Designing a minibinder against Micromonospora YbaB

The target is YbaB, a conserved DNA-binding protein from Micromonospora, or possibly one domain of it.

Target sequence: MADIRNLTDLAYYAQQQIEQIQRMQQDLAEQYGEGVSPSGLVAARTGPGGLLVDLRLDPNARRLPTEELAEEIVAAVTTAQREFAARADEIMAPLLAMRPSEQTVTELEAGMSRLEELSDTVARLARERESS

The site is long and mostly helical. It takes in the target's N-terminal residues up to A29, a short stretch from P48 to G50, and the C-terminal region from Q81 to R129. The binder has 71 residues, forming two helices joined by a loop.

Starting binder: DKDDIEDEIIKEILELLDGLFELRAAAIYDIFYNFGSNSKKRRRGRRMMRRASRLLKKLLNKIKELIKELD

A model of the two together, with the target as the first chain:
């Protein structure tokens, strides 16, 4: 890495990391899962959050009893959702070791408090030098 | 002494940046894997994302303050 001890370099590093996360979010937002029912008569496409984006029925699907048609639709949608999850796993694989938790956020909040204390100490020392 | 405190500031900022970016990535994962409107995992992911984003904003503002004060 470049010399990160310079605060300007830290700001640049933070911006690069923000852009990396934004690119990952864009990649995930563009993913779709596609699924086809066992009979082939129903096709579904799903996106992030399991959102159903498209549902297509072969004309012959109308010949199915209503209960069978419902089962075919559920199967197609479920398959599409599983395919989306697989694509998302590929994108997220380097980062899947961590899960969000209240304890993790609490630890980061404590770190921010430590930074504020350090910053206040530096500011105080600078004022003491100026006053003498 | 002041040099030690400045070194601690740099170290703390680096640790916070790494932790915040990892947490945001993990929160995105929970949000994207949430199927249906009522998943507890999606709500947790959104909550963690908001908290992490707020902390990241505070951190960036602190870095800007320190640049102004020390340079």

All structures and changes in binding described here come from computation, not experiment. Each design adds binder mutations to the incumbent, the best design so far, and is compared with it.

1. F21T+Y33N changes two aromatics in the first helix. F21 rests on target Q17, while Y33 lies against target A85, A88 and D89, hydrogen bonding to D89 and the A85 backbone. Predicted affinity increases, and this becomes the incumbent. T21 hydrogen bonds to target Q17 and reaches I21, whereas N33 keeps only A85. A small hydroxyl side chain may suit the glutamine better than a ring, though neither mutation is tested alone.

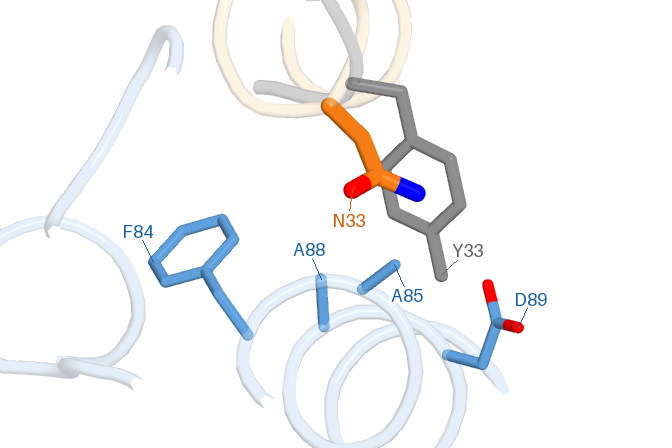
Y33N beside target F84, A85, A88 and D89, with the old side chain gray, the new one orange and target residues blue. In every panel, a dashed line is a polar contact in that particular model; only those that persist from model to model count as bonds in the text.

2. In L17V+I31H, the leucine contacts target Y13 and A14, and the isoleucine grazes target G49. Predicted affinity decreases. V17 keeps both partners and adds target Q17, but H31 finds no steady partner and binder T21 loses its hydrogen bond. The branched valine may disturb the arrangement around Q17.

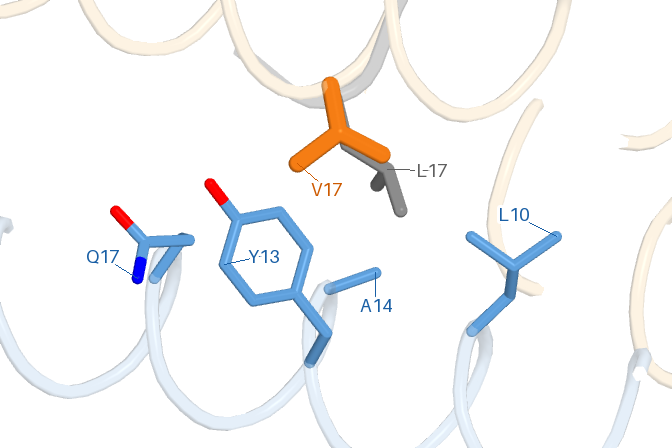
L17V with target L10, Y13, A14 and Q17.

3. K62N+L66Y alters the second helix. K62 lies along target M112, L115 and S119 and forms a salt bridge with E116; L66 touches target S119. The result is a large decrease in predicted affinity. The binder shifts, with N62 hydrogen bonding to target S119 and Y66 meeting target L7, L125, A126 and R129. These contacts apparently cannot replace lysine's combination of nonpolar reach and charge, or the packing lost along the first helix.

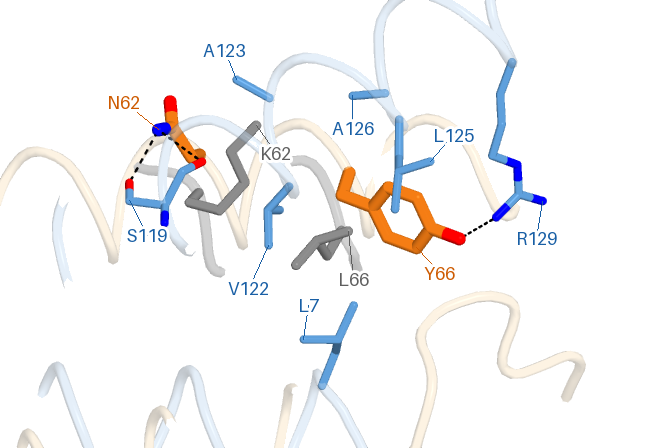
K62N+L66Y with target L7, S119, V122, A123, L125, A126 and R129, the old binder laid onto the new pose.

4. G19K+Y29H replaces a glycine that brushes target L108 and a tyrosine that hydrogen bonds to target D89 and touches M92 and R99. Predicted affinity is about the same, so the incumbent stays. H29 preserves the D89 bond and M92 contact. K19 settles against target L108 while binder L23 loses it, so gains and losses may cancel.

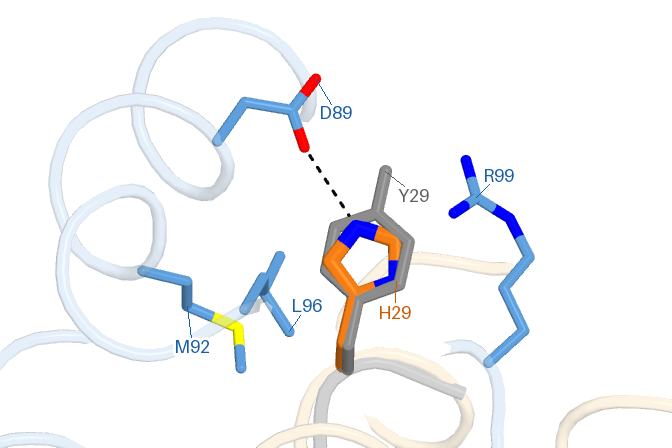
Y29H with target D89, M92, L96 and R99.

5. I5L+R24Q changes residues that touch target V122 and I21, respectively. Predicted affinity decreases. Both replacements keep those partners, so their own contacts explain little. The hydrogen bond from binder T21 to target Q17 disappears, however, hinting that arginine may support its neighbor's geometry.

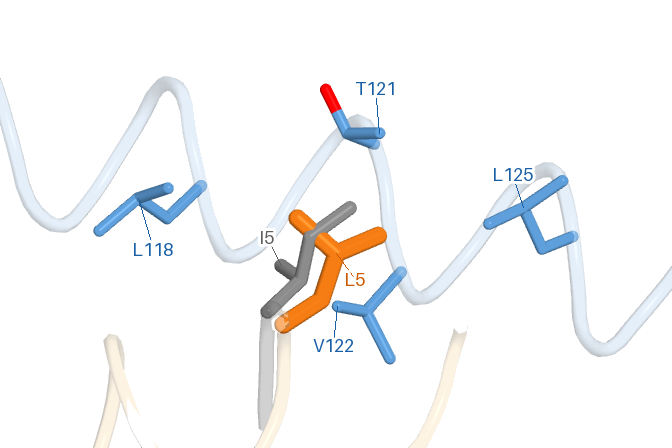
I5L with target L118, T121, V122 and L125.

6. With L16F+F35L, the old leucine sits among target L108, G111, M112 and L115, and the loop phenylalanine covers target G49, G50, Q81 and F84. Predicted affinity decreases sharply. L35 retains only Q81. F16 loses L115, and binder L20, L59 and K62 also give up contacts on that target helix, suggesting that the ring fits poorly there.

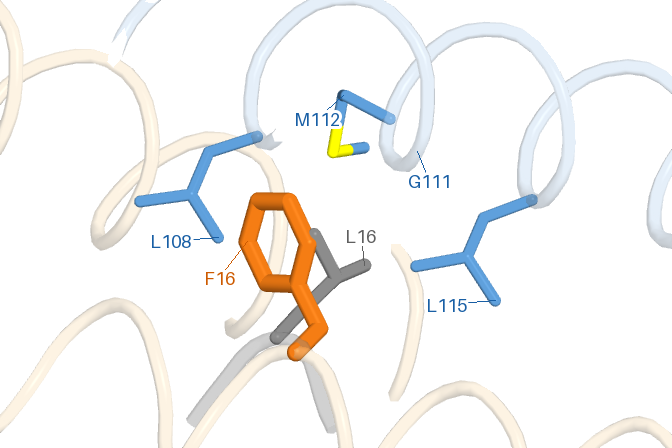
L16F with target L108, G111, M112 and L115.

7. Y29H+F35P again replaces the tyrosine bonded to target D89 and the phenylalanine spanning target G49, G50, Q81 and F84. There is no appreciable change in predicted affinity, and neither mutation is kept. H29 hydrogen bonds to target D89 and R99, while P35 touches only Q81. The broad F35 contact seems dispensable, which points toward L16F as the main problem in design 6.

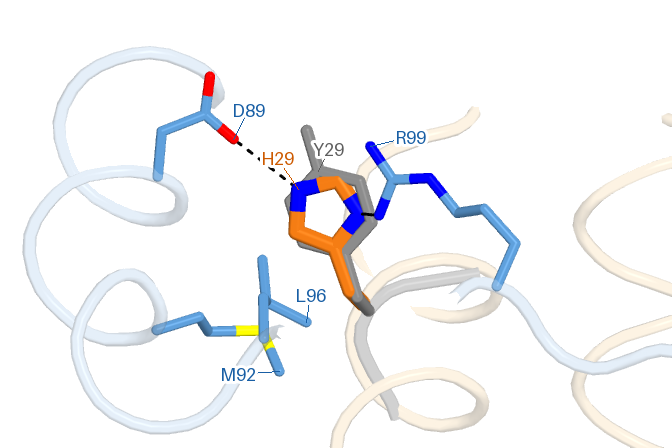
Y29H with target D89, M92, L96 and R99.

8. L17Q+A25F puts an amide in place of the leucine against target Y13 and A14, and a ring in place of the alanine against target L95. A decrease in predicted affinity follows. Binder Q17 hydrogen bonds to the target L10 backbone, and F25 reaches target Q20, I21, M24, L95 and L96. Binder L14, T21 and F32 lose contacts, so the ring may crowd the interface, or the amide may suit its nonpolar surroundings poorly.

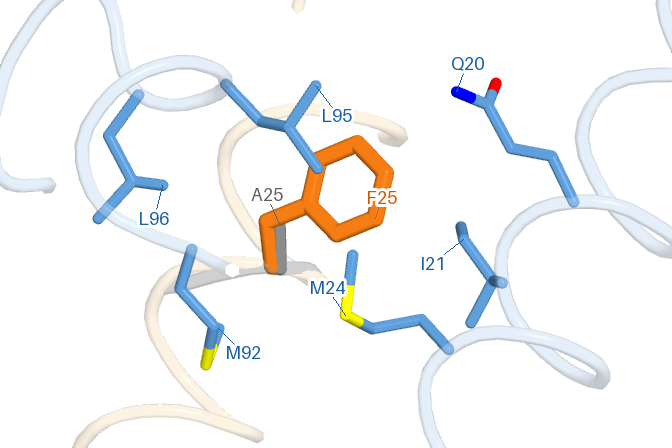
A25F with target Q20, I21, M24, M92, L95 and L96.

9. L16T+I67F changes the leucine among target L108, G111, M112 and L115, along with an isoleucine touching target L7. Predicted affinity decreases greatly. F67 keeps L7 and adds T8, but T16 holds only M112. Threonine is probably too short and polar for this patch; taken with design 6, this suggests that shape matters at position 16.

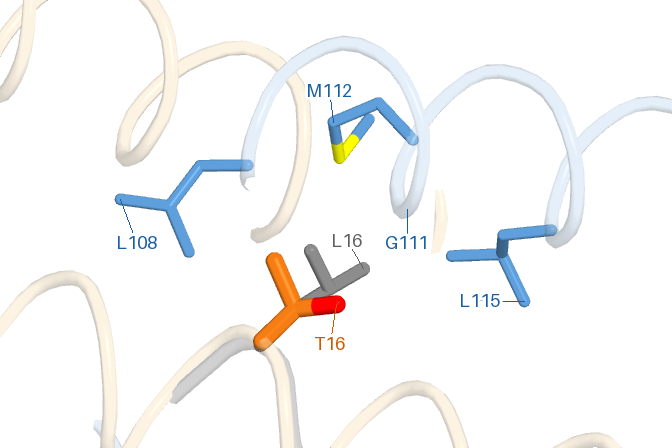
L16T with target L108, G111, M112 and L115.

10. In N33T+F35P, the asparagine touches target A85, and the phenylalanine covers target G49, G50, Q81 and F84. Predicted affinity increases, making this the incumbent. T33 contacts F84 as well as A85, while P35 keeps only Q81. Binder D18 gains a hydrogen bond to target Q17, and binder Y29 leans on target A88 and D89. Threonine's methyl group may usefully cover F84; since F35P brought no gain in design 7, N33T or the pairing is the likelier cause.

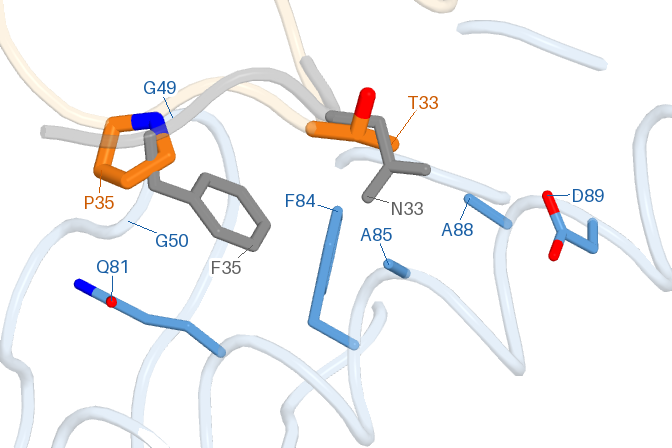
N33T+F35P with target G49, G50, Q81, F84, A85, A88 and D89.

11. L23I+R51E changes two residues that touch target V105, the arginine also forming a salt bridge with target E109. Predicted affinity holds steady, and the incumbent remains. I23 moves to target T104 and L108, while E51 keeps V105 but puts a negative charge near E109. New contacts elsewhere may offset the repulsion, or the bridge may contribute little.

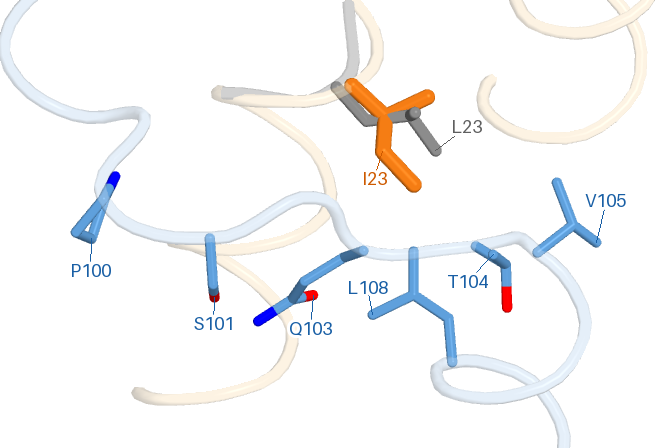
L23I with target P100, S101, Q103, T104, V105 and L108.

12. E12Q+L23F replaces the leucine on target V105 and a glutamate that lies against target G111, R114 and L115, salt bridging to R114. Here predicted affinity decreases. Q12 makes only glancing contact, while F23 spreads over target P100, T104 and V105. Either looser packing at 12 or extra bulk at 23 could be responsible.

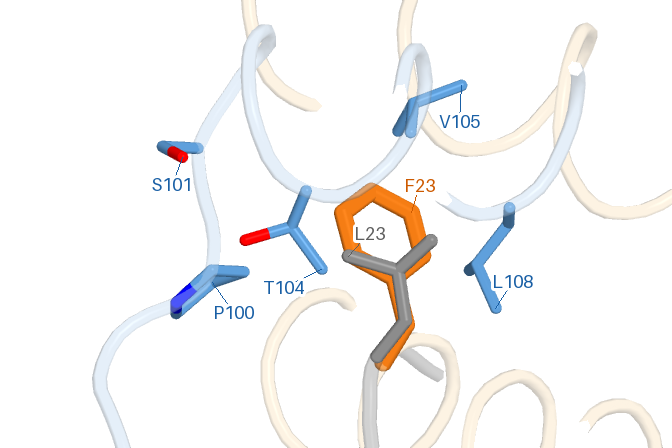
L23F with target P100, S101, T104, V105 and L108.

13. In F32V+K57N, the phenylalanine contacts target Q25, L28, A29, P48 and F84, and its backbone hydrogen bonds to that of G49. The lysine has no steady partner. Predicted affinity is essentially unchanged, and the design is set aside. N57 also stays free, while V32 retains P48, F84 and the backbone bond, which may be all this position needs.

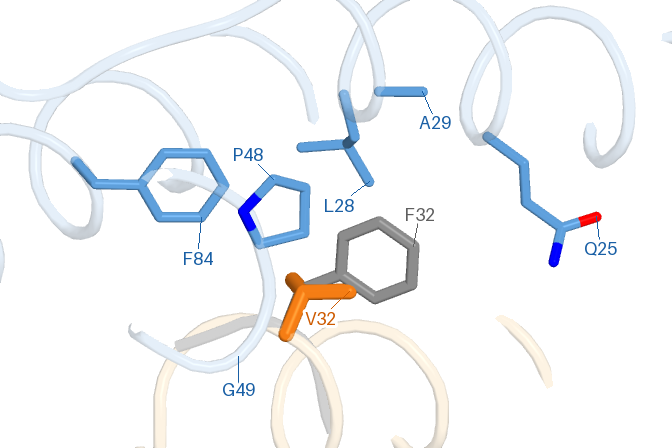
F32V with target Q25, L28, A29, P48, G49 and F84.

14. R24E+R42A removes one arginine resting on target I21 and another that skims target G49. The pair decreases predicted affinity. E24 hardly reaches I21, A42 has no steady contact, and binder D18 and T21 both lose their hydrogen bonds to target Q17. As in design 5, replacing R24 may unsettle this polar cluster.

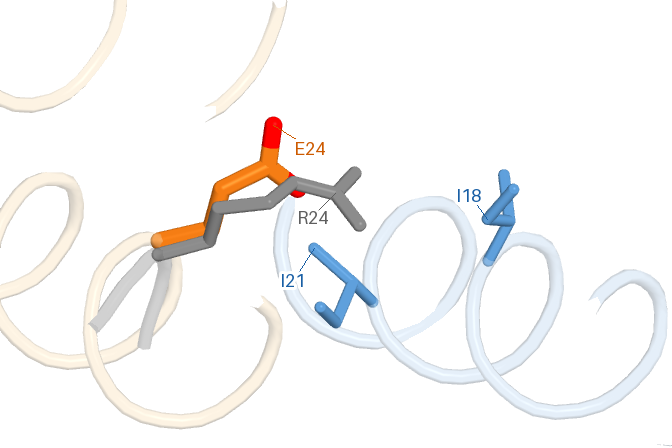
R24E with target I18 and I21.

15. D18S+R24N changes the aspartate that hydrogen bonds to target Y13 and Q17, together with the arginine on target I21. Predicted affinity decreases by a wide margin. N24 still touches I21, but S18 has no steady partner, and binder T21 again loses its bond to Q17. Serine is probably too short to stand in for the carboxylate, compounding the loss of R24.

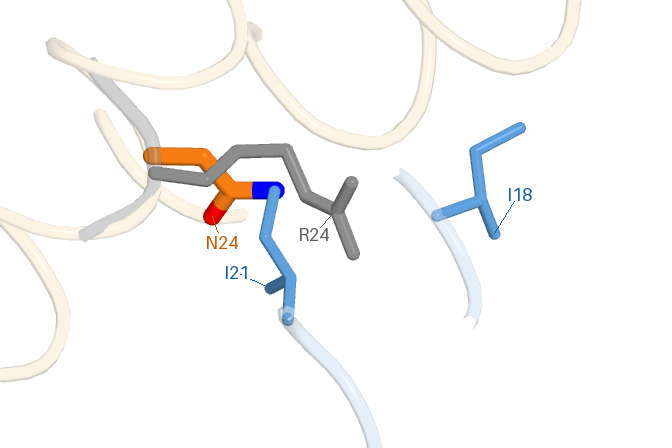
R24N with target I18 and I21.

16. E12T+L14K replaces the glutamate bridged to target R114 and a leucine against target I4, L10 and Y13. Predicted affinity stays level, leaving the incumbent in place. T12 touches only target L115, and K14 keeps L10 and Y13, presumably through its aliphatic stem. The salt bridge appears optional, so its loss alone is unlikely to explain design 12.

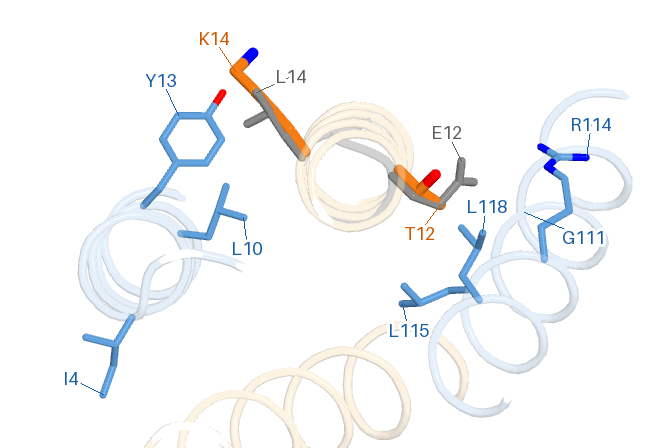
E12T+L14K with target I4, L10, Y13, G111, R114, L115 and L118.

17. E12I+G19K changes the same bridging glutamate and the glycine beside target L108. Predicted affinity shows no real change, and the mutations are not kept. I12 rests against target R114, while K19 touches L108 and forms a salt bridge with target E107. Binder R47 loses its bridge to target E102, so the charge pairs may simply trade off.

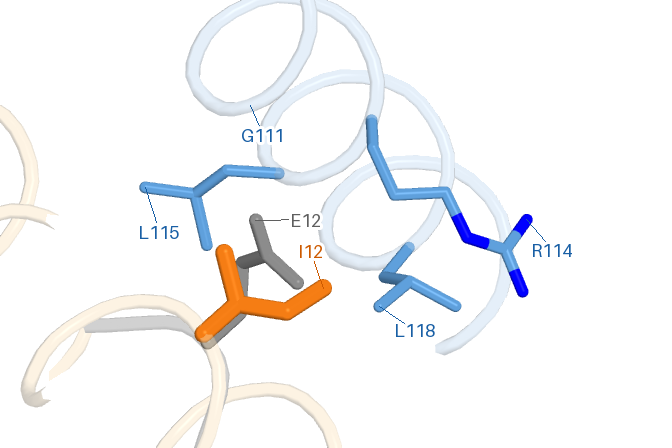
E12I with target G111, R114, L115 and L118.

The best design overall is design 10, which carries F21T+Y33T+F35P relative to the start. Its predicted affinity is far higher than the starting binder's, and its interface is modelled with confidence.

Final binder: DKDDIEDEIIKEILELLDGLTELRAAAIYDIFTNPGSNSKKRRRGRRMMRRASRLLKKLLNKIKELIKELD

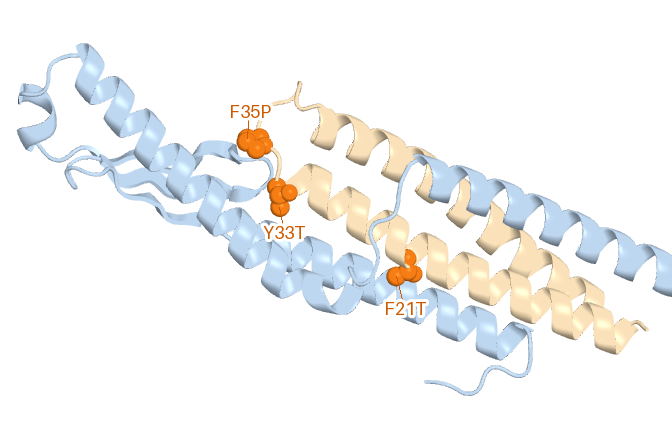
The final complex, with the target pale blue, the binder pale orange and side chains that differ from the start as orange spheres.

Because the mutations come in pairs, the preference at each position is an inference. The predictions favor leucine at binder position 16, fitted among target L108, G111, M112 and L115, over either a ring or a short polar residue. They also favor a polar cluster around target Y13 and Q17: aspartate at binder 18 and threonine at 21, with leucine at 17 and arginine at 24 alongside. Every design that loses the T21 hydrogen bond has lower predicted affinity.

Near the loop, the predictions favor threonine at binder 33 against target F84 and A85, paired with proline at 35. Position 29 accepts tyrosine or histidine as a partner for target D89, and 32 accepts phenylalanine or valine. On the second helix, they favor keeping K62, whose stem and charge match target M112, L115 and E116, together with L66.

The salt bridges from binder positions 12 and 51 look negotiable. New aromatic rings at 16, 23, 25, 66 or 67 appear only in designs with lower predicted affinity, even where they touch more of the target, so the predictions favor preserving the existing fit over adding bulk.